Mutations in a minibinder designed against a MaoC-like domain-containing protein

The starting design is a 65-residue minibinder with four helices and two short strands, set against the helices and an exposed strand of a MaoC-like domain-containing protein from the Nitrospinae/Tectomicrobia group. All structures and binding outcomes here are predicted, and none is measured.

Target sequence: MTGNVSRENLPPAGDLAPGDKIPGAARTVGREQILKYNRYVTGGEDTLNIHTDDETARRAGLPRAIATGRHPVSFISEHLVDLFGVGFCAGGEIDVAFVKPIFPGDILTLTAEVREILPKGDGRRVVLDVALVNQEGAPVTVGSASGLVSSD

Starting design: MKMSPEEAKDYLDESVDEFAEIFGLKLSKKTRKILRYVHYAELEGDEEGGRLRVPLNAEIYKLFQ

Here is the predicted structure of the unmutated complex.
């Protein structure tokens, strides 16, 4: 499924309260996207490594090449941009652990739940518990993320 | 391999529309500027021991305006 997540489905960040769930879209991590991301992080190098080459990954004890963990973090940051807009850029944060390998073709669904809301100047910092969960229900990336909401 | 902010902007500017197409996003001018900075911050994030921390900073974001 190549579904498009509508931004109209997100609540205003100013209306969030602890315990609110704000799931993101399911996204496939395709091999083409994995290779493209590798080119960005290496400055365009066509190197063989555990992300670009199955044989190299097998020598390292993996069944095949895996995505760079940073790659699907973009699914989290995209969600935070949709939710907080510039409030994410102004003082937000993502802080996650990579807890399982991500293979080409995996479908990752972002889960997010408001953990707490903290005063910040005239506005608030909204802190979320976040996870990327694969098609088998297993978390592959877990942690927290936050963004700012102005009083206005 | 770290890129300079200028190198990163060039790469991300060329690819933002392709990322939007892959992820099914519609980009406004505002969203495009935000995504350039966000991707830069992700590349520059602190990764240690299987964890990644990506702080966002308003002063650095202004450089992508």

The binder's second strand and flanking loops pair with the target through backbone hydrogen bonds, from G50, L52, V54 and L56 to target F98, V96, I94 and G92, respectively. Binder E47, R51 and R53 form salt bridges with target R70, D95 and E93. In the binder's third helix, E42 hydrogen-bonds to target S74 and S77, while I34, Y37 and V38 cover a nonpolar patch of target V81, V86, F88 and C89, helped by Y61 of the fourth helix. Binder Y11, S15 and F19 gather around target Y40. All mutations are in the binder.

Candidate 1, E18→V/I34→E, ranks far worse than the starting design and yields no reliable model of the complex. E18 only grazes target K36, whereas I34 rests on target V81, V86 and C89. Placing a carboxylate on that nonpolar patch is the likelier cause, since burying an unpaired charge is costly.

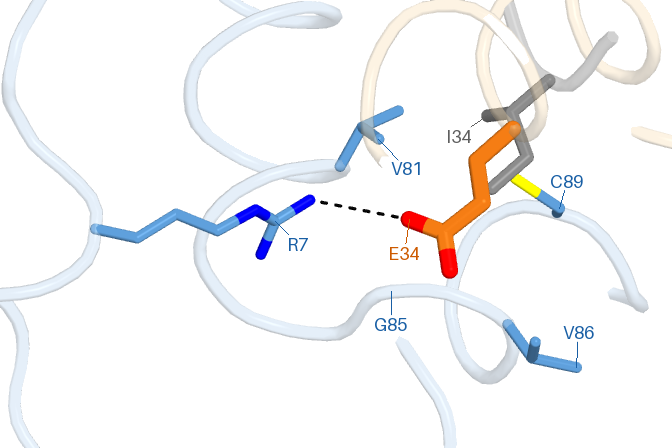
I34→E near target V81, V86 and C89, with the old side chain in gray, the new one in orange and target residues in blue. Each close-up shows one of several predicted models, with close polar atoms joined by dashes; the text goes by what most predictions agree on, which may be fewer bonds.

Candidate 2, I34→A/E42→F/Y61→F, is a poorer predicted binder than the start. A34 reaches target V81 but no longer V86 or C89. F42 lies against target R70, V73 and S74 but gives up the hydrogen bonds to the serines, while F61 keeps the tyrosine's partners. Lost packing, lost hydrogen bonds or both may be responsible.

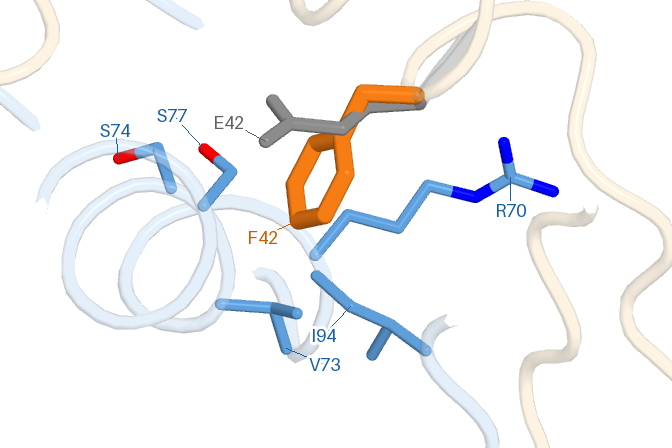
E42→F with target R70, V73, S74 and S77.

With L35→F/A58→R, candidate 3, the modelled interface improves. L35 in the third helix has no consistent partner, but F35 reaches target E78 and V81. R58 in the fourth helix rests on target A90, as alanine does. The added aromatic packing is a plausible explanation, although neither mutation is tested alone. Both are carried forward in the best design so far.

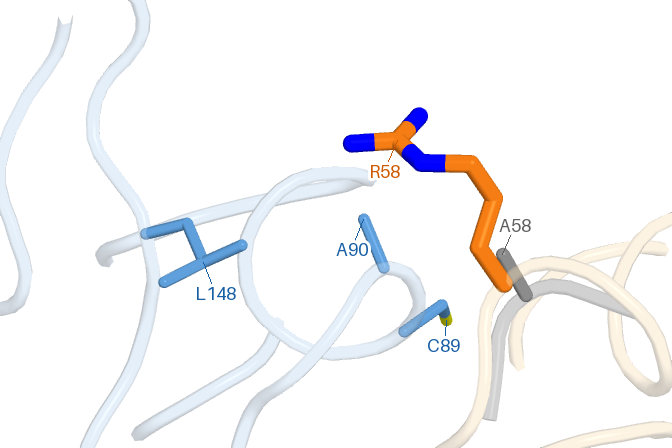
A58→R beside target C89, A90 and L148.

Candidate 4 adds L25→I/H39→F and outperforms candidate 3 in silico. Loop residue 25 stays against target E78. In the third helix, H39 contacts and hydrogen-bonds to target Y40, whereas F39 only brushes target S74. Elsewhere, binder I22 meets target Q33 and the G45 backbone bonds to target R70, but the contacts do not clearly explain the gain. This becomes the best design so far.

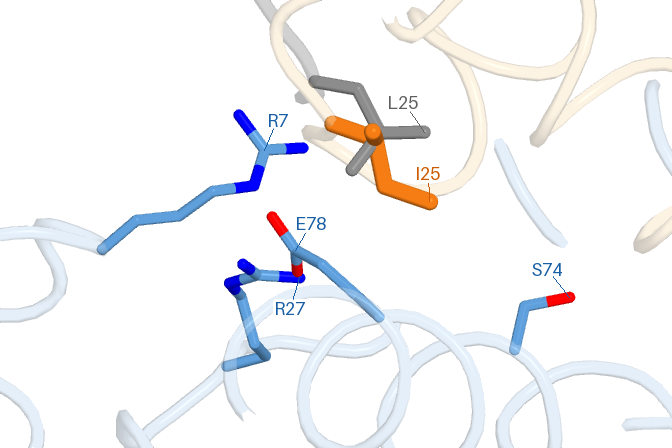
L25→I among target R7, R27, S74 and E78.

Candidate 5, Y11→F/Y61→F, ranks about level with candidate 4. F11 sits more fully on target Y40 than the tyrosine does, and F61 still covers target V86 and C89. Neither hydroxyl appears important here, and the mutations are not kept.

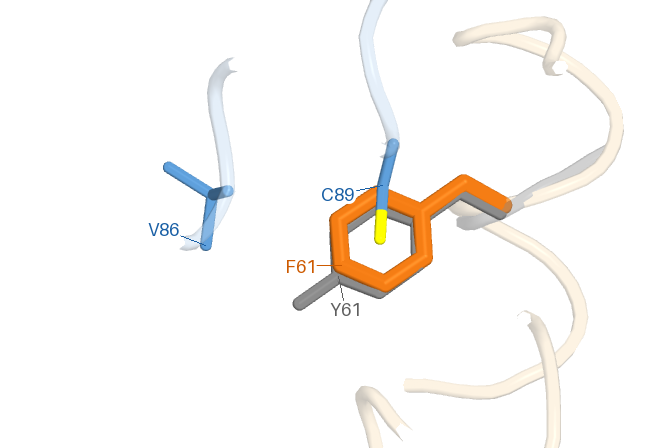
Y61→F next to target V86 and C89.

Candidate 6, Y11→F/T31→N/E42→F, is predicted to weaken binding. F11 again meets target Y40, and N31 loses only a marginal contact with target R7. F42 touches target V73, S74, S77 and I94 but cannot hydrogen-bond to the serine hydroxyls. Together with candidate 2, this suggests that nonpolar bulk does not compensate for the glutamate's polar interactions.

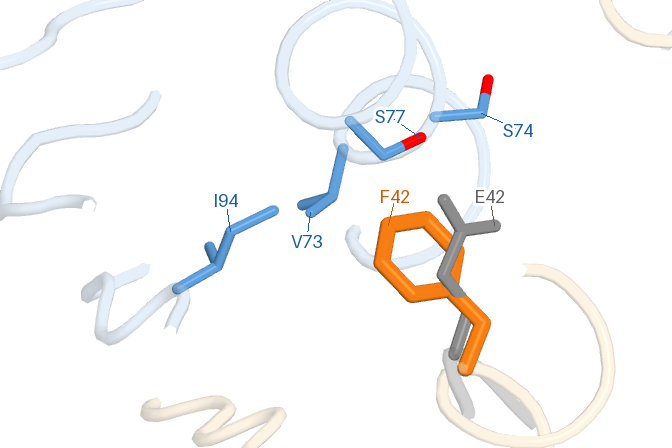
E42→F with target V73, S74, S77 and I94.

The modelled interface deteriorates sharply in candidate 7, M1→I/L52→S/R53→I. Residue 1 has little contact to lose. S52 keeps the backbone bond to target V96 and the contact with F98, but lacks leucine's reach to target R70 and V73. I53 lies against target E93 and D95 without arginine's salt bridge. Strand pairing thus seems insufficient without suitable side chains.

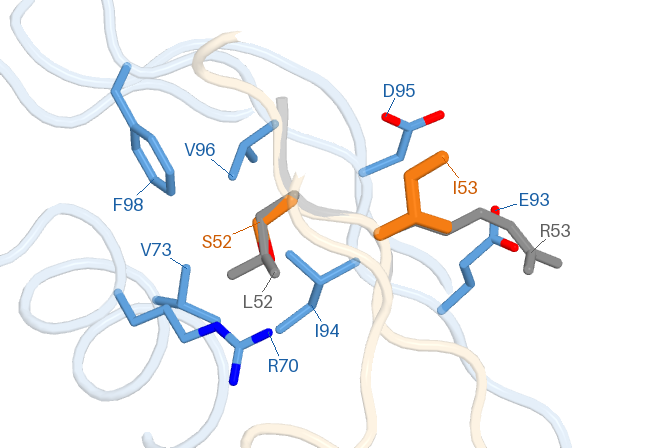
L52→S/R53→I with target R70, V73, E93, D95, V96 and F98.

Candidate 8, L52→F/Y61→I, is a much poorer predicted binder than candidate 4. F52 retains all of leucine's partners, whereas I61 holds target C89 but loses V86. The contacts point to the missing ring at position 61, although binder F23 also loses a backbone hydrogen bond to target R27.

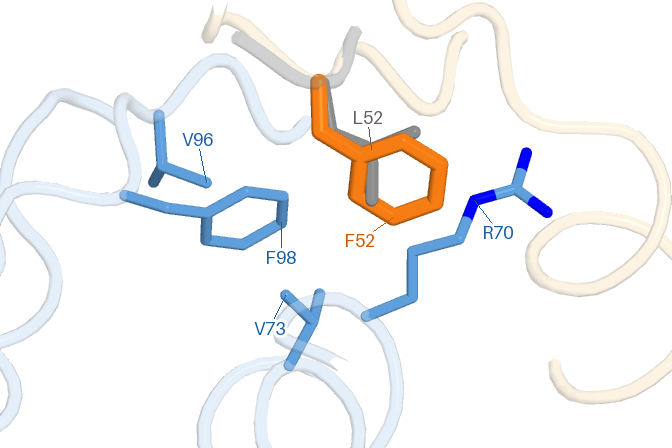
L52→F among target R70, V73, V96 and F98.

Y11→F/L52→F, candidate 9, leaves predicted binding essentially unchanged, and candidate 4 remains the best design so far. F11 settles on target Y40, and F52 occupies leucine's site between target R70, V73 and F98. That site appears to accept either hydrophobic residue, which casts further suspicion on I61 in candidate 8.

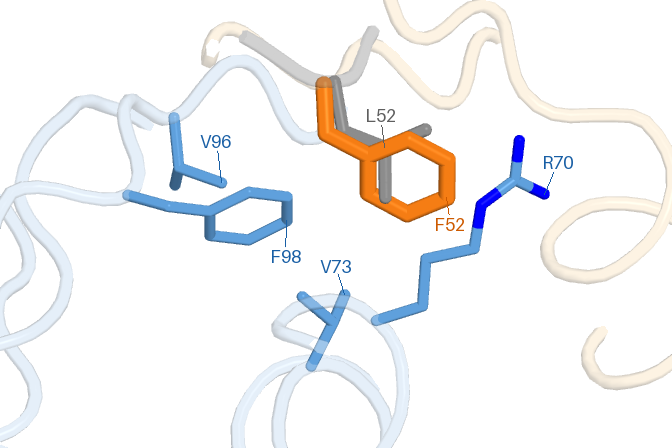
L52→F beside target R70, V73, V96 and F98.

Candidate 10, T31→E/R53→W, underperforms badly in silico, and the binder cannot be placed with confidence. T31 is only a distant neighbour of target R7, but R53 forms a salt bridge with target E93. Exchanging that flexible cation for a bulky neutral ring may suit the acidic strand poorly, though an effect of E31 cannot be excluded.

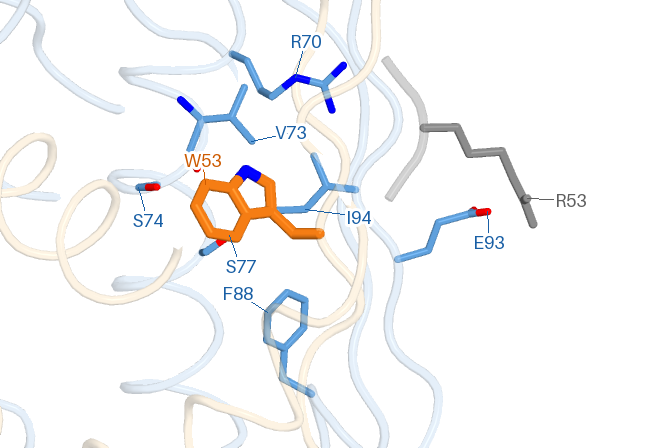
R53→W laid onto the earlier design's pose, with target residues including F88, E93 and I94.

Candidate 11, V54→Y/N57→L, ranks far worse than candidate 4, with no dependable binding arrangement. The original residues make backbone hydrogen bonds to target I94 and C89, respectively. Such bonds need no particular side chain, so the harm is presumably indirect: tyrosine may crowd the paired strands, or leucine may alter the loop's shape.

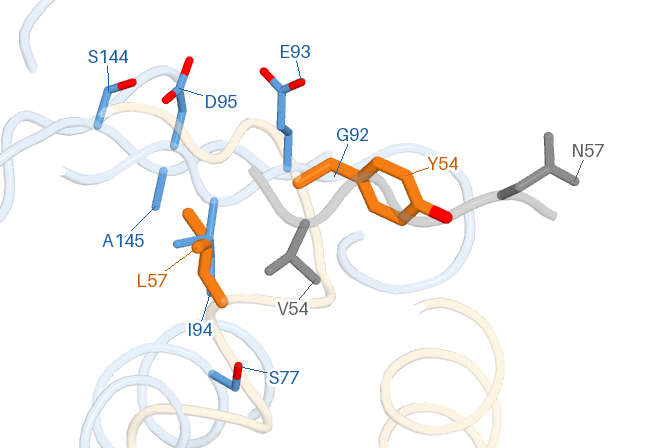
V54→Y/N57→L superimposed on the earlier design's pose, near target S77, G92, E93 and I94.

Y37→M/L52→S, candidate 12, is predicted to weaken binding greatly. Binder M37 preserves the contact with target C89, while S52 again falls short of target R70 and V73. Binder N57 and R58 also lose interactions with target C89 and A90. The parallel with candidate 7 suggests that serine is too small and polar for position 52.

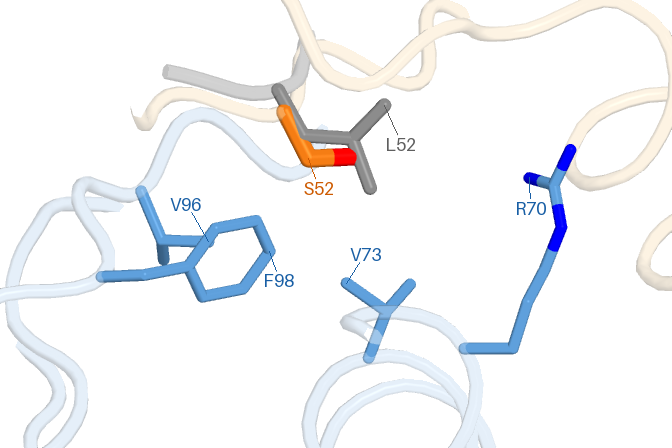
L52→S with target R70, V73, V96 and F98.

Candidate 13, I22→A/Y61→Q, underperforms the best design so far in silico. I22 in the second helix spans target Q33, K36 and Y37; alanine keeps only K36 of these, while gaining a backbone bond to target H71. Q61, like I61, loses target V86. Reduced nonpolar coverage at either site could account for the result.

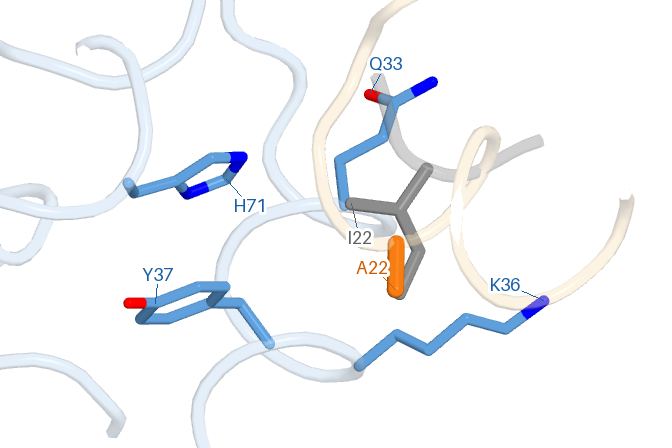
I22→A near target Q33, K36, Y37 and H71.

With F19→Q/L43→V, candidate 14, the modelled interface deteriorates severely, leaving no trustworthy placement. In candidate 4, F19 leans on target Y40 and L43 on target V41. Making one polar and shortening the other probably leaves these adjacent target residues poorly covered.

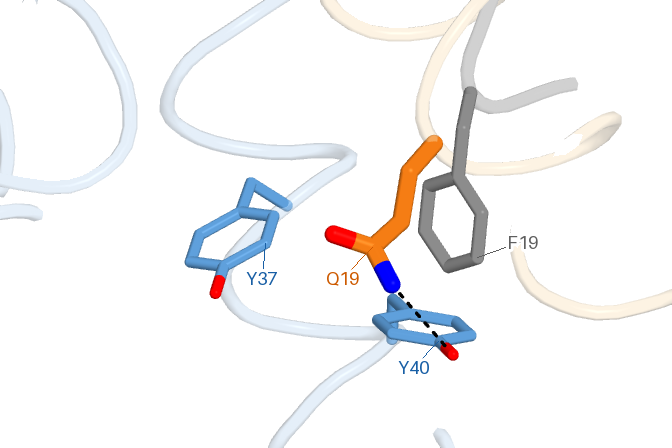
F19→Q beside target Y37 and Y40.

Candidate 15, E44→L/L52→F/Y61→F, is a better predicted binder than candidate 4. Residue 44 has no lasting target contact before or after, and both phenylalanines keep their predecessors' partners. Binder F23 and E42 gain packing with target F75 and V73, while R51 and R53 lose it with target V96 and E93. Each phenylalanine has already appeared in a neutral candidate, so the gain may come from their combination or from an effect of L44 within the binder; the contacts do not decide. All three mutations enter the best design so far.

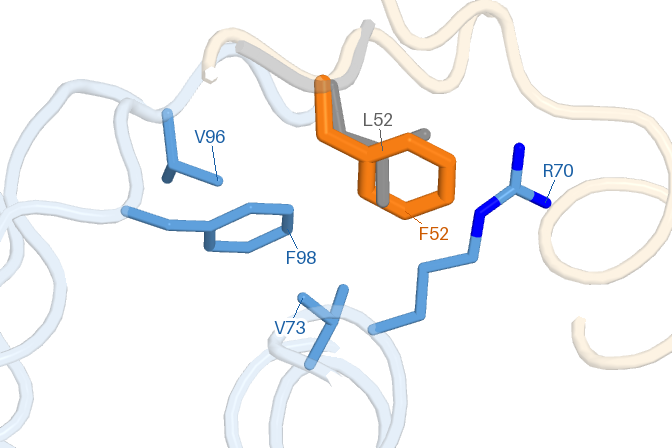
L52→F amid target R70, V73, V96 and F98.

Candidate 16, F23→Y/R53→M, ranks far worse than candidate 15 and gives no credible complex. F23 nestles among target Y37, H71, S74 and F75, where an added hydroxyl may not fit. M53 removes a positive charge that lies beside target D95. Either mutation could be responsible.

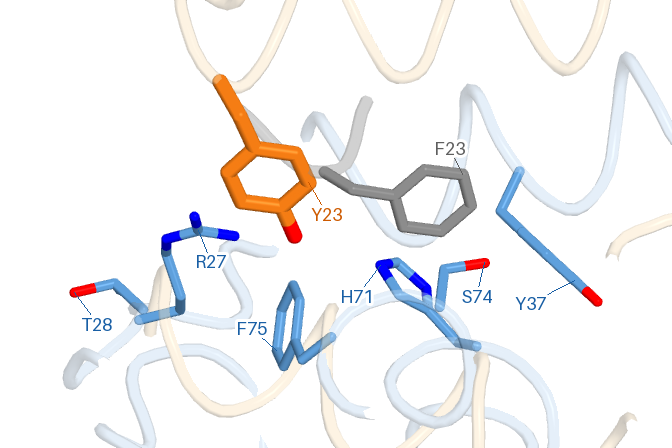
F23→Y laid onto the earlier design's pose, with target R27, Y37, H71, S74 and F75.

G24→D/L56→I makes candidate 17 a much poorer predicted binder. G24 has no steady partner, and D24 only skims target R27 and E78. I56 keeps leucine's contacts with target F88, C89 and G92, although neighbouring N57 loses its backbone bond to target C89. These changes hardly explain so large a drop. Both positions lie in loops, where replacing glycine or adding a β-branched residue may strain the backbone.

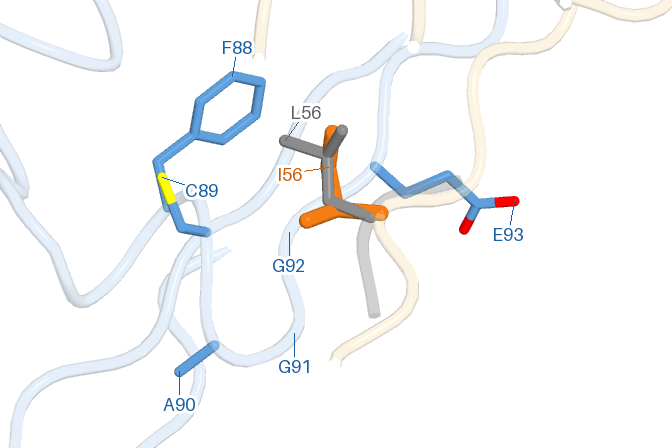
L56→I alongside target F88, C89 and G92.

Candidate 18, E42→N/V54→A, is predicted to weaken binding relative to candidate 15. The shorter, neutral N42 bonds to target S77 and, through its backbone, to target R70, but loses target S74 and V73. A54 maintains the backbone pairing with target I94 without valine's packing there. Both truncations plausibly loosen the fit.

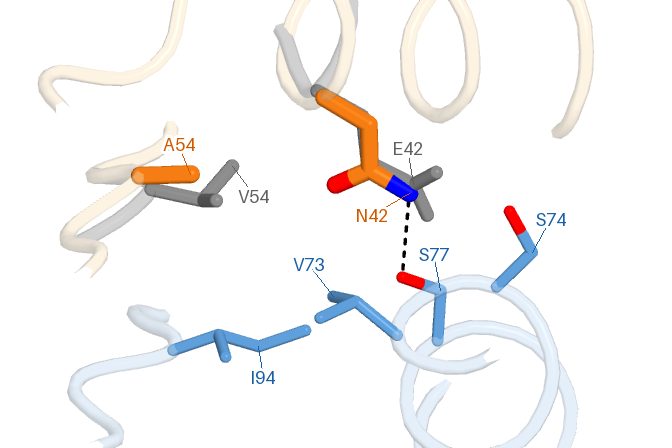
E42→N/V54→A with target V73, S74, S77 and I94.

Candidate 19, E42→L/F52→W, ranks worse than the best design so far. L42 still touches target V73 and S74 but forfeits the hydrogen bonds to the serines. W52 keeps phenylalanine's partners and adds target G69. The lost polar bonds fit the other results at position 42, although tryptophan may also be too large.

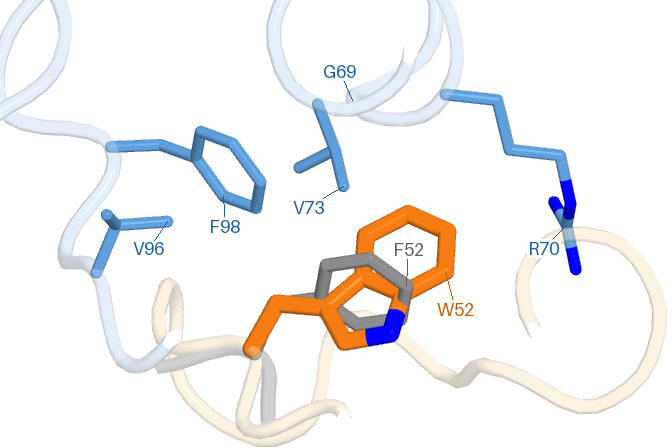
F52→W among target G69, R70, V73, V96 and F98.

Candidate 15 is the best design overall. It carries L25→I/L35→F/H39→F/E44→L/L52→F/A58→R/Y61→F, ranks far better than the start and has a confidently predicted interface.

Final design: MKMSPEEAKDYLDESVDEFAEIFGIKLSKKTRKIFRYVFYAELLGDEEGGRFRVPLNREIFKLFQ

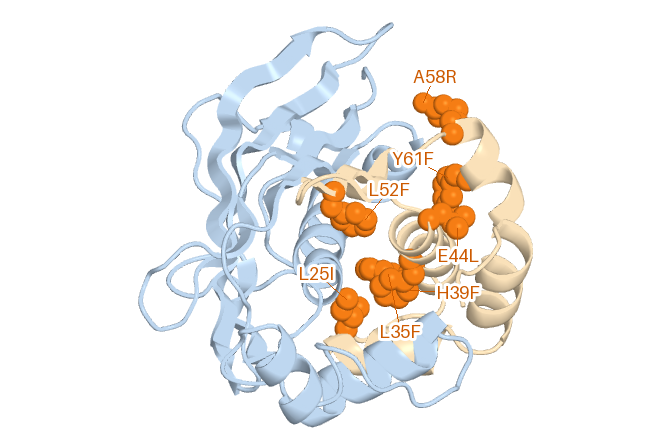
The whole final complex, with the target in pale blue, the binder in pale orange and side chains that differ from the start as orange spheres.

The predictions favor a binder that pairs its backbone with target residues 92 to 98 and supports that strand with well-fitted side chains. Binder position 52 suits leucine or phenylalanine against target R70, V73 and F98. Position 42 fares best as glutamate, bonding to target S74 and S77, and position 61 as an aromatic ring spanning target V86 and C89. The better-ranked designs also keep arginines at 51 and 53 beside the acidic target strand, valine at 54, I34 and F35 over target V81, and F19, I22 and F23 around target Y37.

Because mutations always come in groups, these individual preferences remain inferences. The predictions disfavor serine at 52, a charged or very small residue at 34, a non-aromatic residue at 61, and replacement of E42 or R53. They also argue for caution over trimming the hydrophobic residues at 19, 22 and 43, enlarging those at 23 and 54, or altering the binder's loops at G24, L56 and N57.